Student: The target is a DUF3168 domain-containing protein from Enterococcus: MVKEPDQELYDEVFKICQDLGYSVFTYLPPDNTPYPFVYIGESQELPSATKSIIVGTIQLSVHIYGLHTKRKQVSDMKGAIMQELRKFRQSKSFNWKILNNNTQPQMLQDTTTNTALWHCVIPLEMRFY

The starting minibinder is: GKEYVARVQLEPEKRDGKPRVVVLAYVYDIDNPGSHLAFKAFIVNLSLEEARSPEGKQKVRDEVKRQLGLDLKDIEFLR

A model of the two together, with the target as the first chain:
Amino acid sequence: MVKEPDQELYDEVFKICQDLGYSVFTYLPPDNTPYPFVYIGESQELPSATKSIIVGTIQLSVHIYGLHTKRKQVSDMKGAIMQELRKFRQSKSFNWKILNNNTQPQMLQDTTTNTALWHCVIPLEMRFY
Amino acid sequence: GKEYVARVQLEPEKRDGKPRVVVLAYVYDIDNPGSHLAFKAFIVNLSLEEARSPEGKQKVRDEVKRQLGLDLKDIEFLR
């Protein structure tokens, strides 16, 4: 079985969010899905300028959606997820370290739709080795 | 490095009957592509298919430049 750091990170982030008690999706769910929920987006491995055999960086987008009237709920979910991500150190095949300076959540407010939402984007960036 | 590149990821945005995408823009030093200098996310009123078309990509590039306010050497789309 080929070792895949992006898949291992994806699986661990899914588990972290699920263990916090949140509804977690690997696809953006249908419009009638109850809020709040977490959607784990796409990943990518950043180019490396080093010759290290097993050192790299994975970017993975984590999305939190909640009703516009529930800003504190979305913010609390962001805080809880970030706290667990900062503690995360190891998956099956790799050790991990969050790059805090690069992982800065952004809260987006969208009031242009019939259902106004808070959308938090966590641009998770983690080094593996 | 003094020259910046943005790498752009397009993902579906939660919507209420209308197509939209969230644009994830990651800024790198062109001389150090393994580093992440900045991040900006924003919503555009295009379907994912429209945003991936040549015309849609140009609209996204224009918005990335406006949102970041940086002199970008290039804007690359992931995927």
């Amino acid at each position: 079985m080929v070792k895949e750091p992006d898949q291992e990170l994806y699986d661990e982030v899914f588990k972290i969010c699920q263990d916090l008690g949140y509804s977690v999706f690997t696809y953006l769910p249908p419009d009638n899905t109850p809020y709040p929920f977490v959607y784990i987006g796409e990943s990518q491995e950043l180019p490396s300028a080093t010759k290290s055999i097993i050192v790299g960086t994975i970017q993975l987008s984590v999305h939190i959606y909640g009703l516009h009237t529930k800003r504190k709920q979305v913010s609390d979910m962001k805080g809880a997820i970030m706290q667990e991500l900062r503690k995360f150190r190891q998956s099956k095949s790799f050790n991990w370290k969050i790059l805090n300076n690069n992982t800065q959540p952004q809260m987006l407010q969208d009031t242009t739709t019939n259902t106004a939402l808070w959308h938090c984007v966590i641009p998770l960036e983690m080094r593996f080795y | 490095g003094k020259e910046y590149v943005a790498r752009v990821q397009l993902e579906p945005e939660k919507r209420d009957g209308k197509p939209r995408v969230v644009v994830l823009a990651y800024v790198y030093d062109i001389d150090n592509p393994g580093s992440h200098l900045a991040f900006k996310a924003f919503i555009v009123n295009l379907s994912l298919e429209e945003a991936r078309s040549p015309e849609g990509k140009q609209k996204v590039r224009d918005e990335v430049k406006r949102q970041l306010g940086l002199d970008l050497k290039d804007i690359e789309f992931l995927r």

Tutor: All the structures and outcomes we discuss are model predictions, untested by experiment.

Student: The first step swaps in E13S and A41N. Binder E13 hydrogen-bonds to target Y65 and H119, while A41 lies against target L108 and V121, its backbone bonded to Q106. Is predicted binding impaired?

Tutor: Yes, severely, so the starting design remains the current lead. S13 loses both bonds, and N41 keeps only target V121. A polar amide may suit that greasy patch poorly, though either swap could be responsible.

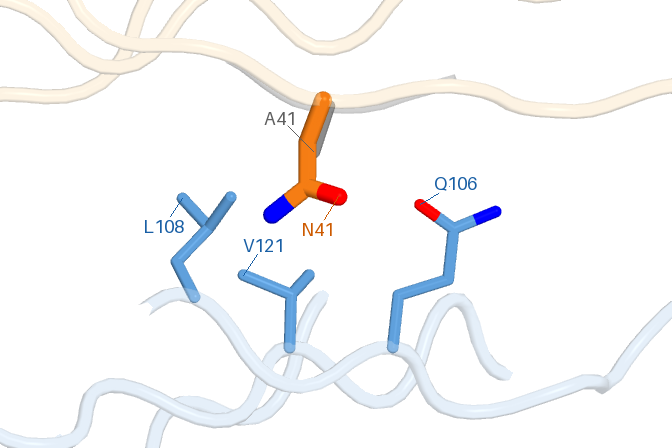
A41N near target Q106, L108 and V121, with the old side chain gray, the new one orange and target residues blue. Dashes in these pictures mark polar contacts in a single prediction; the text goes by what most predictions agree on, which may be fewer bonds.

Student: How do you rate P33I with K40H? Binder P33 rests on target P47, and K40 grazes target Q106.

Tutor: Harmful, the predictions say. I33 finds no lasting partner, and H40 remains peripheral. Proline's rigid ring may have helped position that loop.

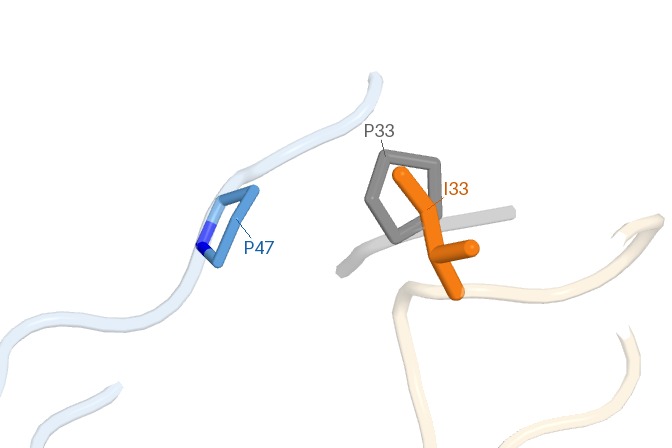
P33I beside target P47.

Student: Would K14P with Y26H improve on the current lead? Binder K14 touches target L28, Y35, F37, Y65 and L117 and forms a salt bridge with D31. Y26 meets target Q59 and P123.

Tutor: Yes, a predicted improvement, and both carry forward. The pose shifts, P14 only brushes target L28 and D31, and H26 keeps P123. Those thinner contacts don't explain the gain, though proline may stiffen the loop usefully.

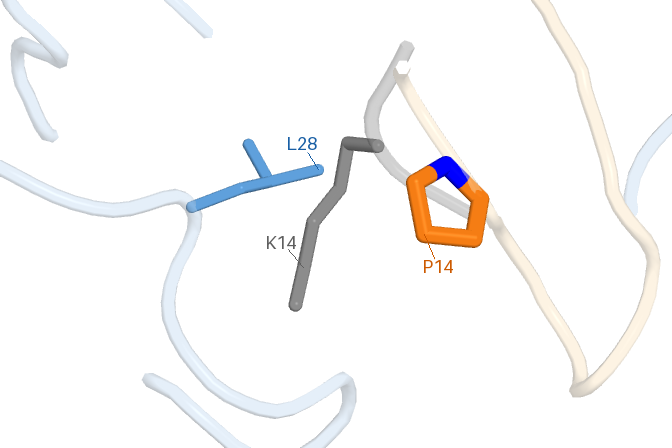
K14P near target L28, with the old binder laid onto the new pose.

Student: Tighter or looser after G34D and H36V? Binder G34 has no stable contact. H36 leans on target N102 and bonds to the backbone of N101.

Tutor: Tighter, as modelled, so both join the current lead. The backbones of D34 and V36 hydrogen-bond to target N102. Binder F39 gains a backbone bond to target Q104, and binder R7 a salt bridge to target E125. This edge of the binder seems to sit better.

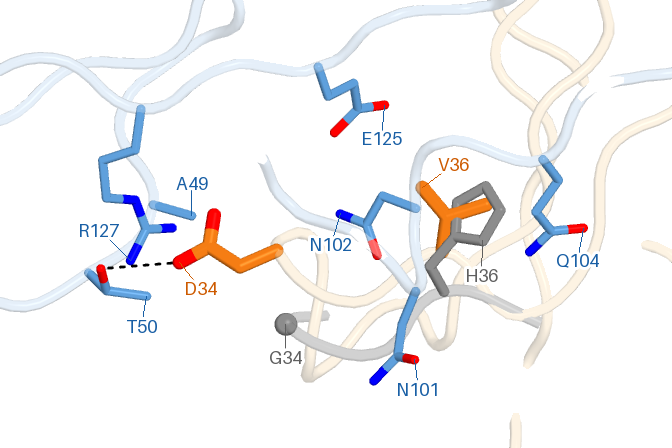
H36V and G34D near target N101, N102, Q104 and E125.

Student: Do S35R and L68H impair binding? Binder S35 skims target N102, and L68 has no regular partner.

Tutor: No, predicted binding is preserved, and the current lead stays. R35 merely skims target N101 and N102, and H68 makes no lasting contact, so probably little is at stake.

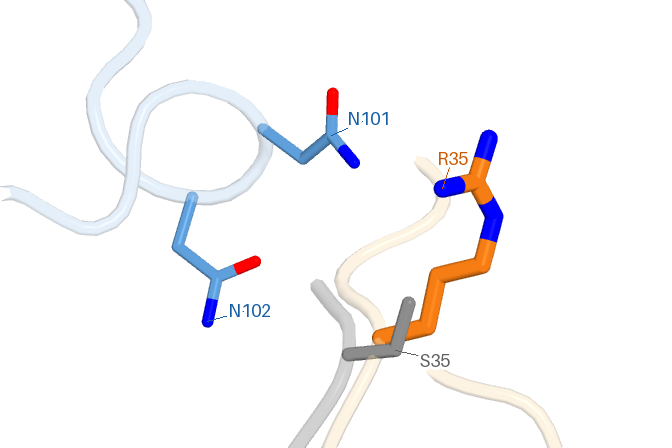
S35R beside target N101 and N102.

Student: Rate E49A with Q58E. Both sit in binder helices, without persistent target contacts.

Tutor: Neutral, most likely, and neither is kept. The new residues don't engage the target either, which probably explains the unchanged prediction.

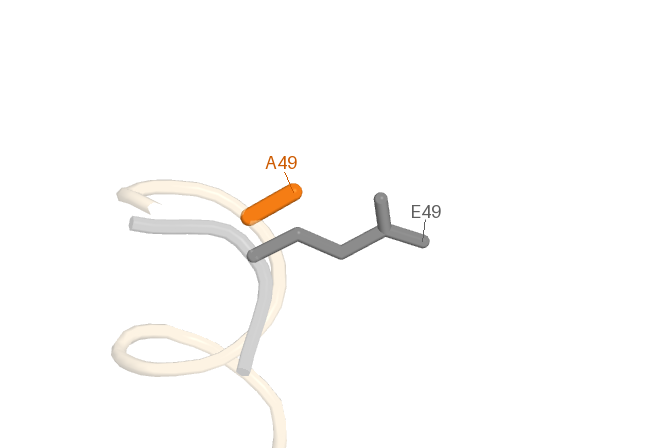
E49A, with no target residue close enough to draw.

Student: Would L10V, E11L, V36T and L37E make a better lead? Binder E11 hydrogen-bonds to target S61 and H63, and V36 holds target N102. L10 and L37 brush target E42 and Q104, respectively.

Tutor: No, a large predicted setback. L11 touches target H63 but cannot make those side-chain bonds. T36 bonds to target N101 and N102, while V10 and E37 lose touch. I suspect the missing glutamate, but it isn't isolated.

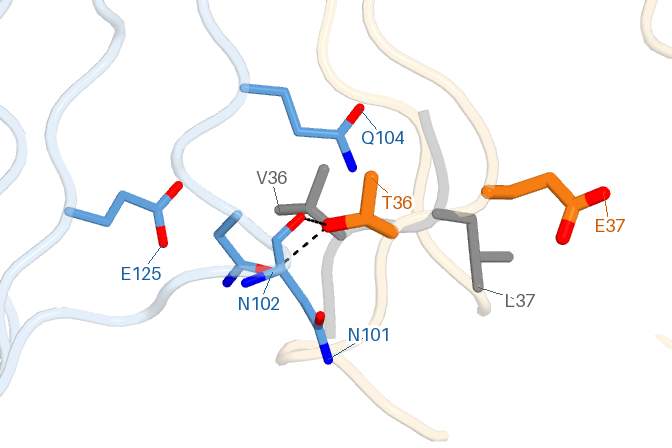
V36T and L37E near target N101, N102, Q104 and E125.

Student: Tighter or looser with S35R and A38S? Binder S35 grazes target N102, and A38 grazes target Q104.

Tutor: Neither, really, in the predictions, so the current lead stands. Both replacements make the same glancing contacts, suggesting tolerant positions.

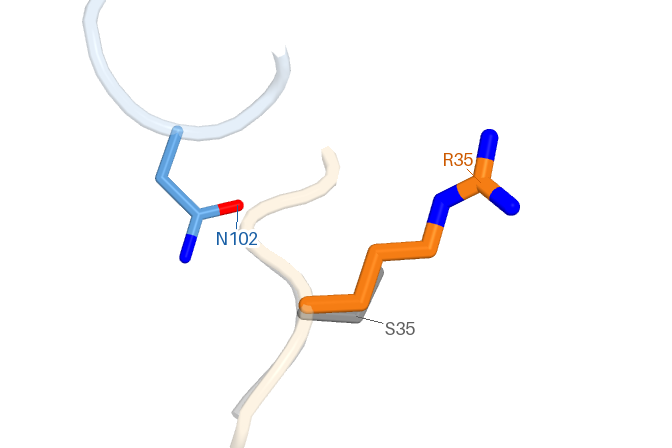
S35R next to target N102.

Student: Is binding impaired by E11R and D34Q? Binder E11 bonds to target S61 and H63 but lies near the like-charged E42. D34's backbone bonds to target N102.

Tutor: Yes, predicted binding falls sharply. R11 bonds to target H63 and Y65 but misses S61, and Q34 loses the backbone bond. Arginine removes the repulsion, yet may be too long for this spot.

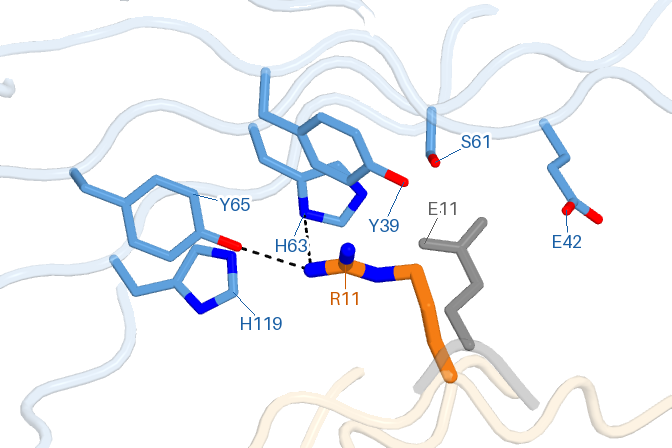
E11R among target Y39, E42, S61, H63 and Y65.

Student: Your rating for L24F with A41L? Binder L24 lightly touches target Q59, S61 and V121. A41 sits against target L108 and V121 and bonds to Q106 through its backbone.

Tutor: Very harmful, most likely. F24 presses on target S61, H63 and V121. L41 keeps the greasy contacts but loses the backbone bond. The added bulk may push the binder's strands away.

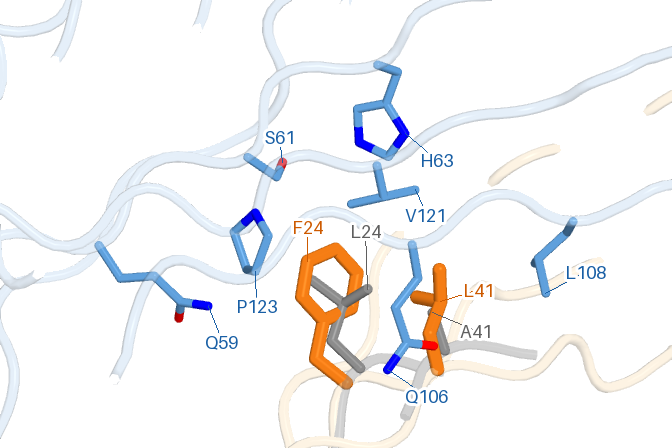
A41L and L24F near target S61, H63, Q106, L108 and V121.

Student: Would E11I, R20E, F39M and F42N improve the lead? Binder E11 bonds to target S61 and H63, and R20 pairs with target D110. F39 covers target Q104, Q106, V121 and P123, while F42 brushes target L108.

Tutor: No, a major predicted setback. The complex is too uncertain for new contacts to be read. Plausibly, losing polar bonds and an aromatic ring while putting an acid near target D110 is too much.

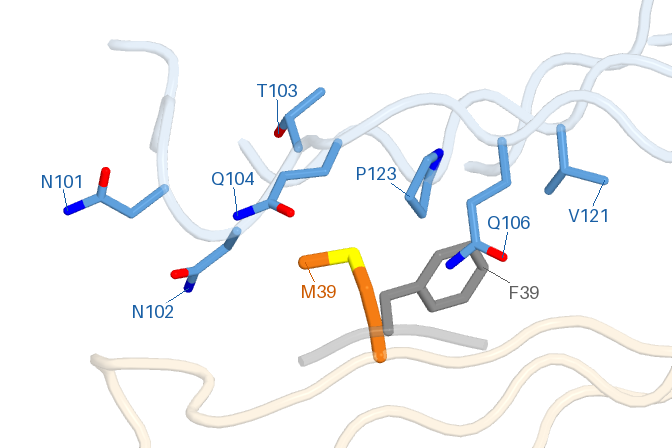
F39M near target Q104, Q106, V121 and P123.

Student: Tighter or looser after R7K and F42Y? Binder R7 lies on target L46 and forms a salt bridge with E125. F42 just reaches target L108.

Tutor: Looser, by prediction. K7 holds neither partner, and Y42 remains marginal. Lysine keeps the charge but may lack arginine's reach.

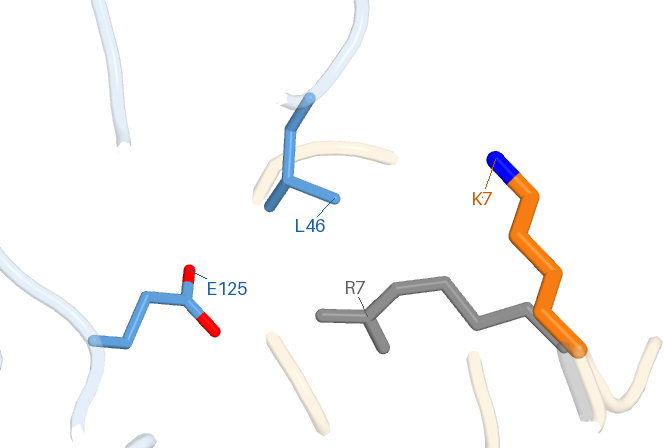
R7K near target L46 and E125.

Student: Do E11N, D16Y, S35T and F39V impair binding? Binder E11 bonds to target S61 and H63, and D16 to target D31 and N114. S35 skims target N102, and F39 spans target Q104, Q106, V121 and P123.

Tutor: Yes, heavily, as computed. N11 hardly reaches target S61, T35 loses contact, and V39 gives up target V121 and P123. Y16 gains a bond to target Y35, but the shorter side chains at 11 and 39 probably cost more.

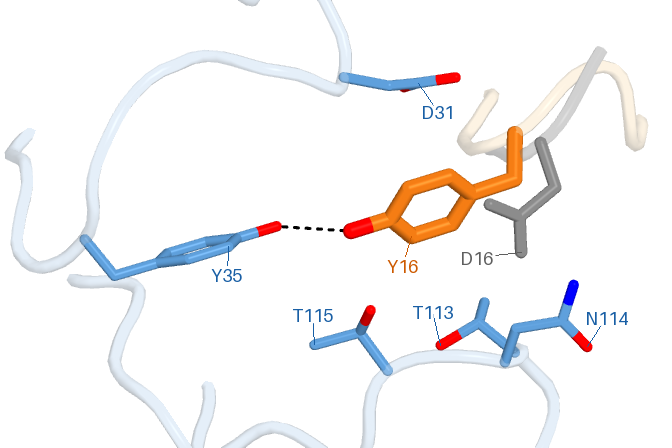
D16Y near target D31, Y35, T113 and N114.

Student: Rate R7I with L37M. Binder R7 contacts target L46 and E125, and L37 grazes target Q104.

Tutor: Strongly harmful, the predictions suggest. Neither replacement keeps a contact, and binder F39 loses its backbone bond to target Q104. As with lysine, removing arginine may loosen this side.

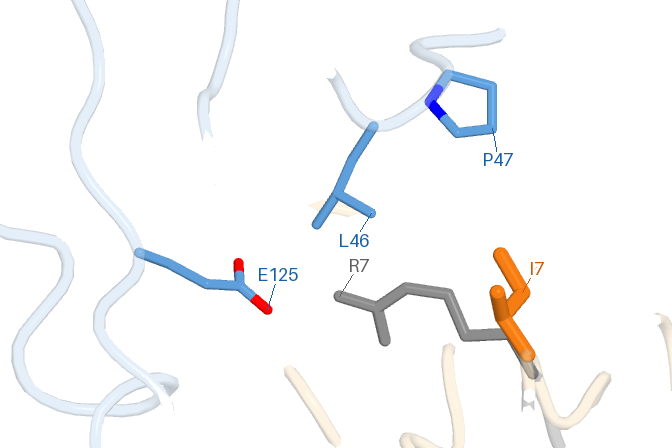
R7I near target L46, P47 and E125.

Student: Would Q9N, E13H, R15I and L72F improve the lead? Binder Q9 contacts target Q44 and Q59. E13 rests on target L28 and Y65, close to the like-charged D110. R15 pairs with target D31 and touches T113, and L72 has no fixed partner.

Tutor: Yes, a predicted improvement, and all four carry forward. H13 hydrogen-bonds to target D110, and I15 nestles against target F37, Y65, T113 and L117. N9 keeps target Q59, while F72 stays unengaged. Relieved repulsion and hydrophobic packing plausibly help, even though binder R7 loses its salt bridge.

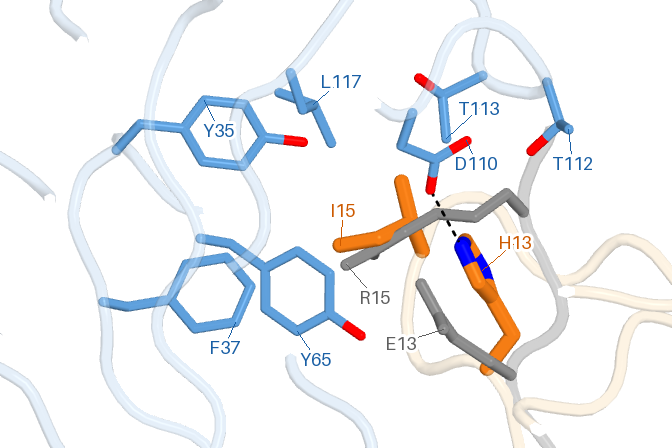
R15I and E13H near target F37, Y65, D110, T113 and L117.

Student: Tighter or looser with P14F and F39H? Binder P14 now rests on target Y39 and Y65, and F39 on target Q104, Q106, V121 and P123.

Tutor: Much looser, as modelled. F14 leaves the tyrosines for target L28. H39 bonds to target Q104 and Q106 but abandons V121 and P123. Polar bonds apparently don't make up for the lost packing.

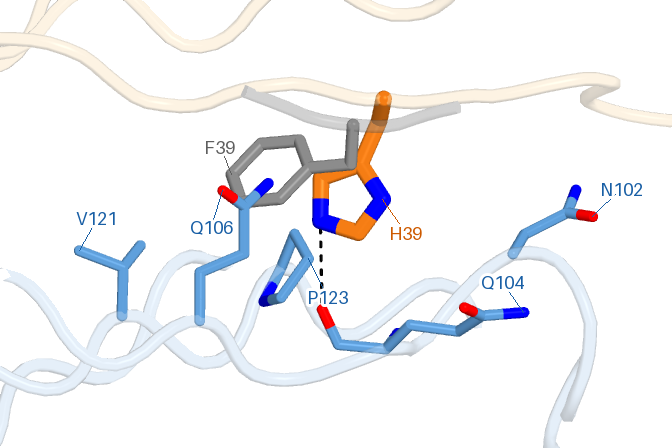
F39H near target Q104, Q106, V121 and P123.

Student: Is binding impaired by E11L, K18R, F39L and L78M? Binder E11 bonds to target S61, H63 and the backbone of E42, and K18 to target N114. F39 spans target Q104, Q106, V121 and P123, and L78 meets target Q44.

Tutor: Yes, greatly, in the predictions. L11 loses its hydrogen bonds, L39 retains only target Q106 and P123, and M78 makes just faint contacts. R18 adds a bond to target T112, but the losses at 11 and 39 likely dominate.

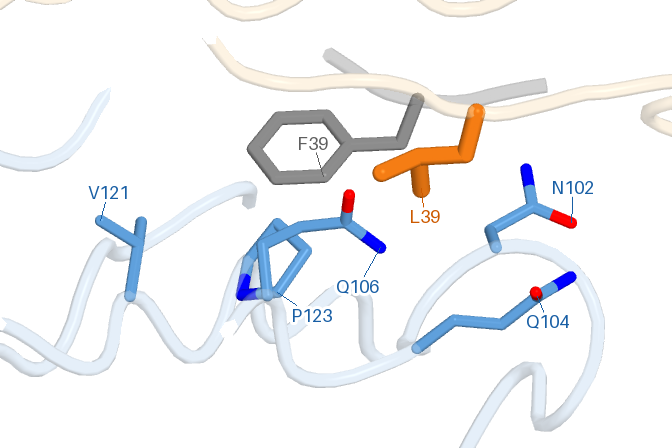
F39L near target Q104, Q106, V121 and P123.

Student: Which design is best overall?

Tutor: The current lead, carrying Q9N, E13H, K14P, R15I, Y26H, G34D, H36V and L72F. It has a confidently modelled interface and is predicted to bind far better than the start: GKEYVARVNLEPHPIDGKPRVVVLAHVYDIDNPDSVLAFKAFIVNLSLEEARSPEGKQKVRDEVKRQLGLDFKDIEFLR

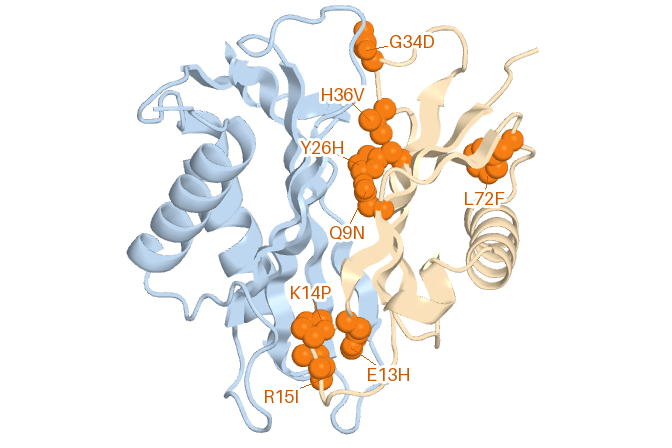
The final complex, with the target pale blue, the binder pale orange and the changed side chains as orange spheres.

Student: So what does this target want from a binder?

Tutor: The predictions favor glutamate at binder position 11, bonding to target S61 and H63, and phenylalanine at 39, covering target V121 and P123. They favor a small alanine at 41, within a run of backbone bonds from binder 34, 36, 39 and 41 to target N102, Q104 and Q106. In the loop, they favor histidine at 13 beside target D110, proline at 14 and isoleucine at 15 against target F37, Y65 and L117. Arginine is preferred at 7, though its partners vary.

They disfavor replacing binder E11 or F39, adding bulk at 24 and 41, and possibly placing acids near target D110. Since the swaps always come in groups, each of these preferences is an inference.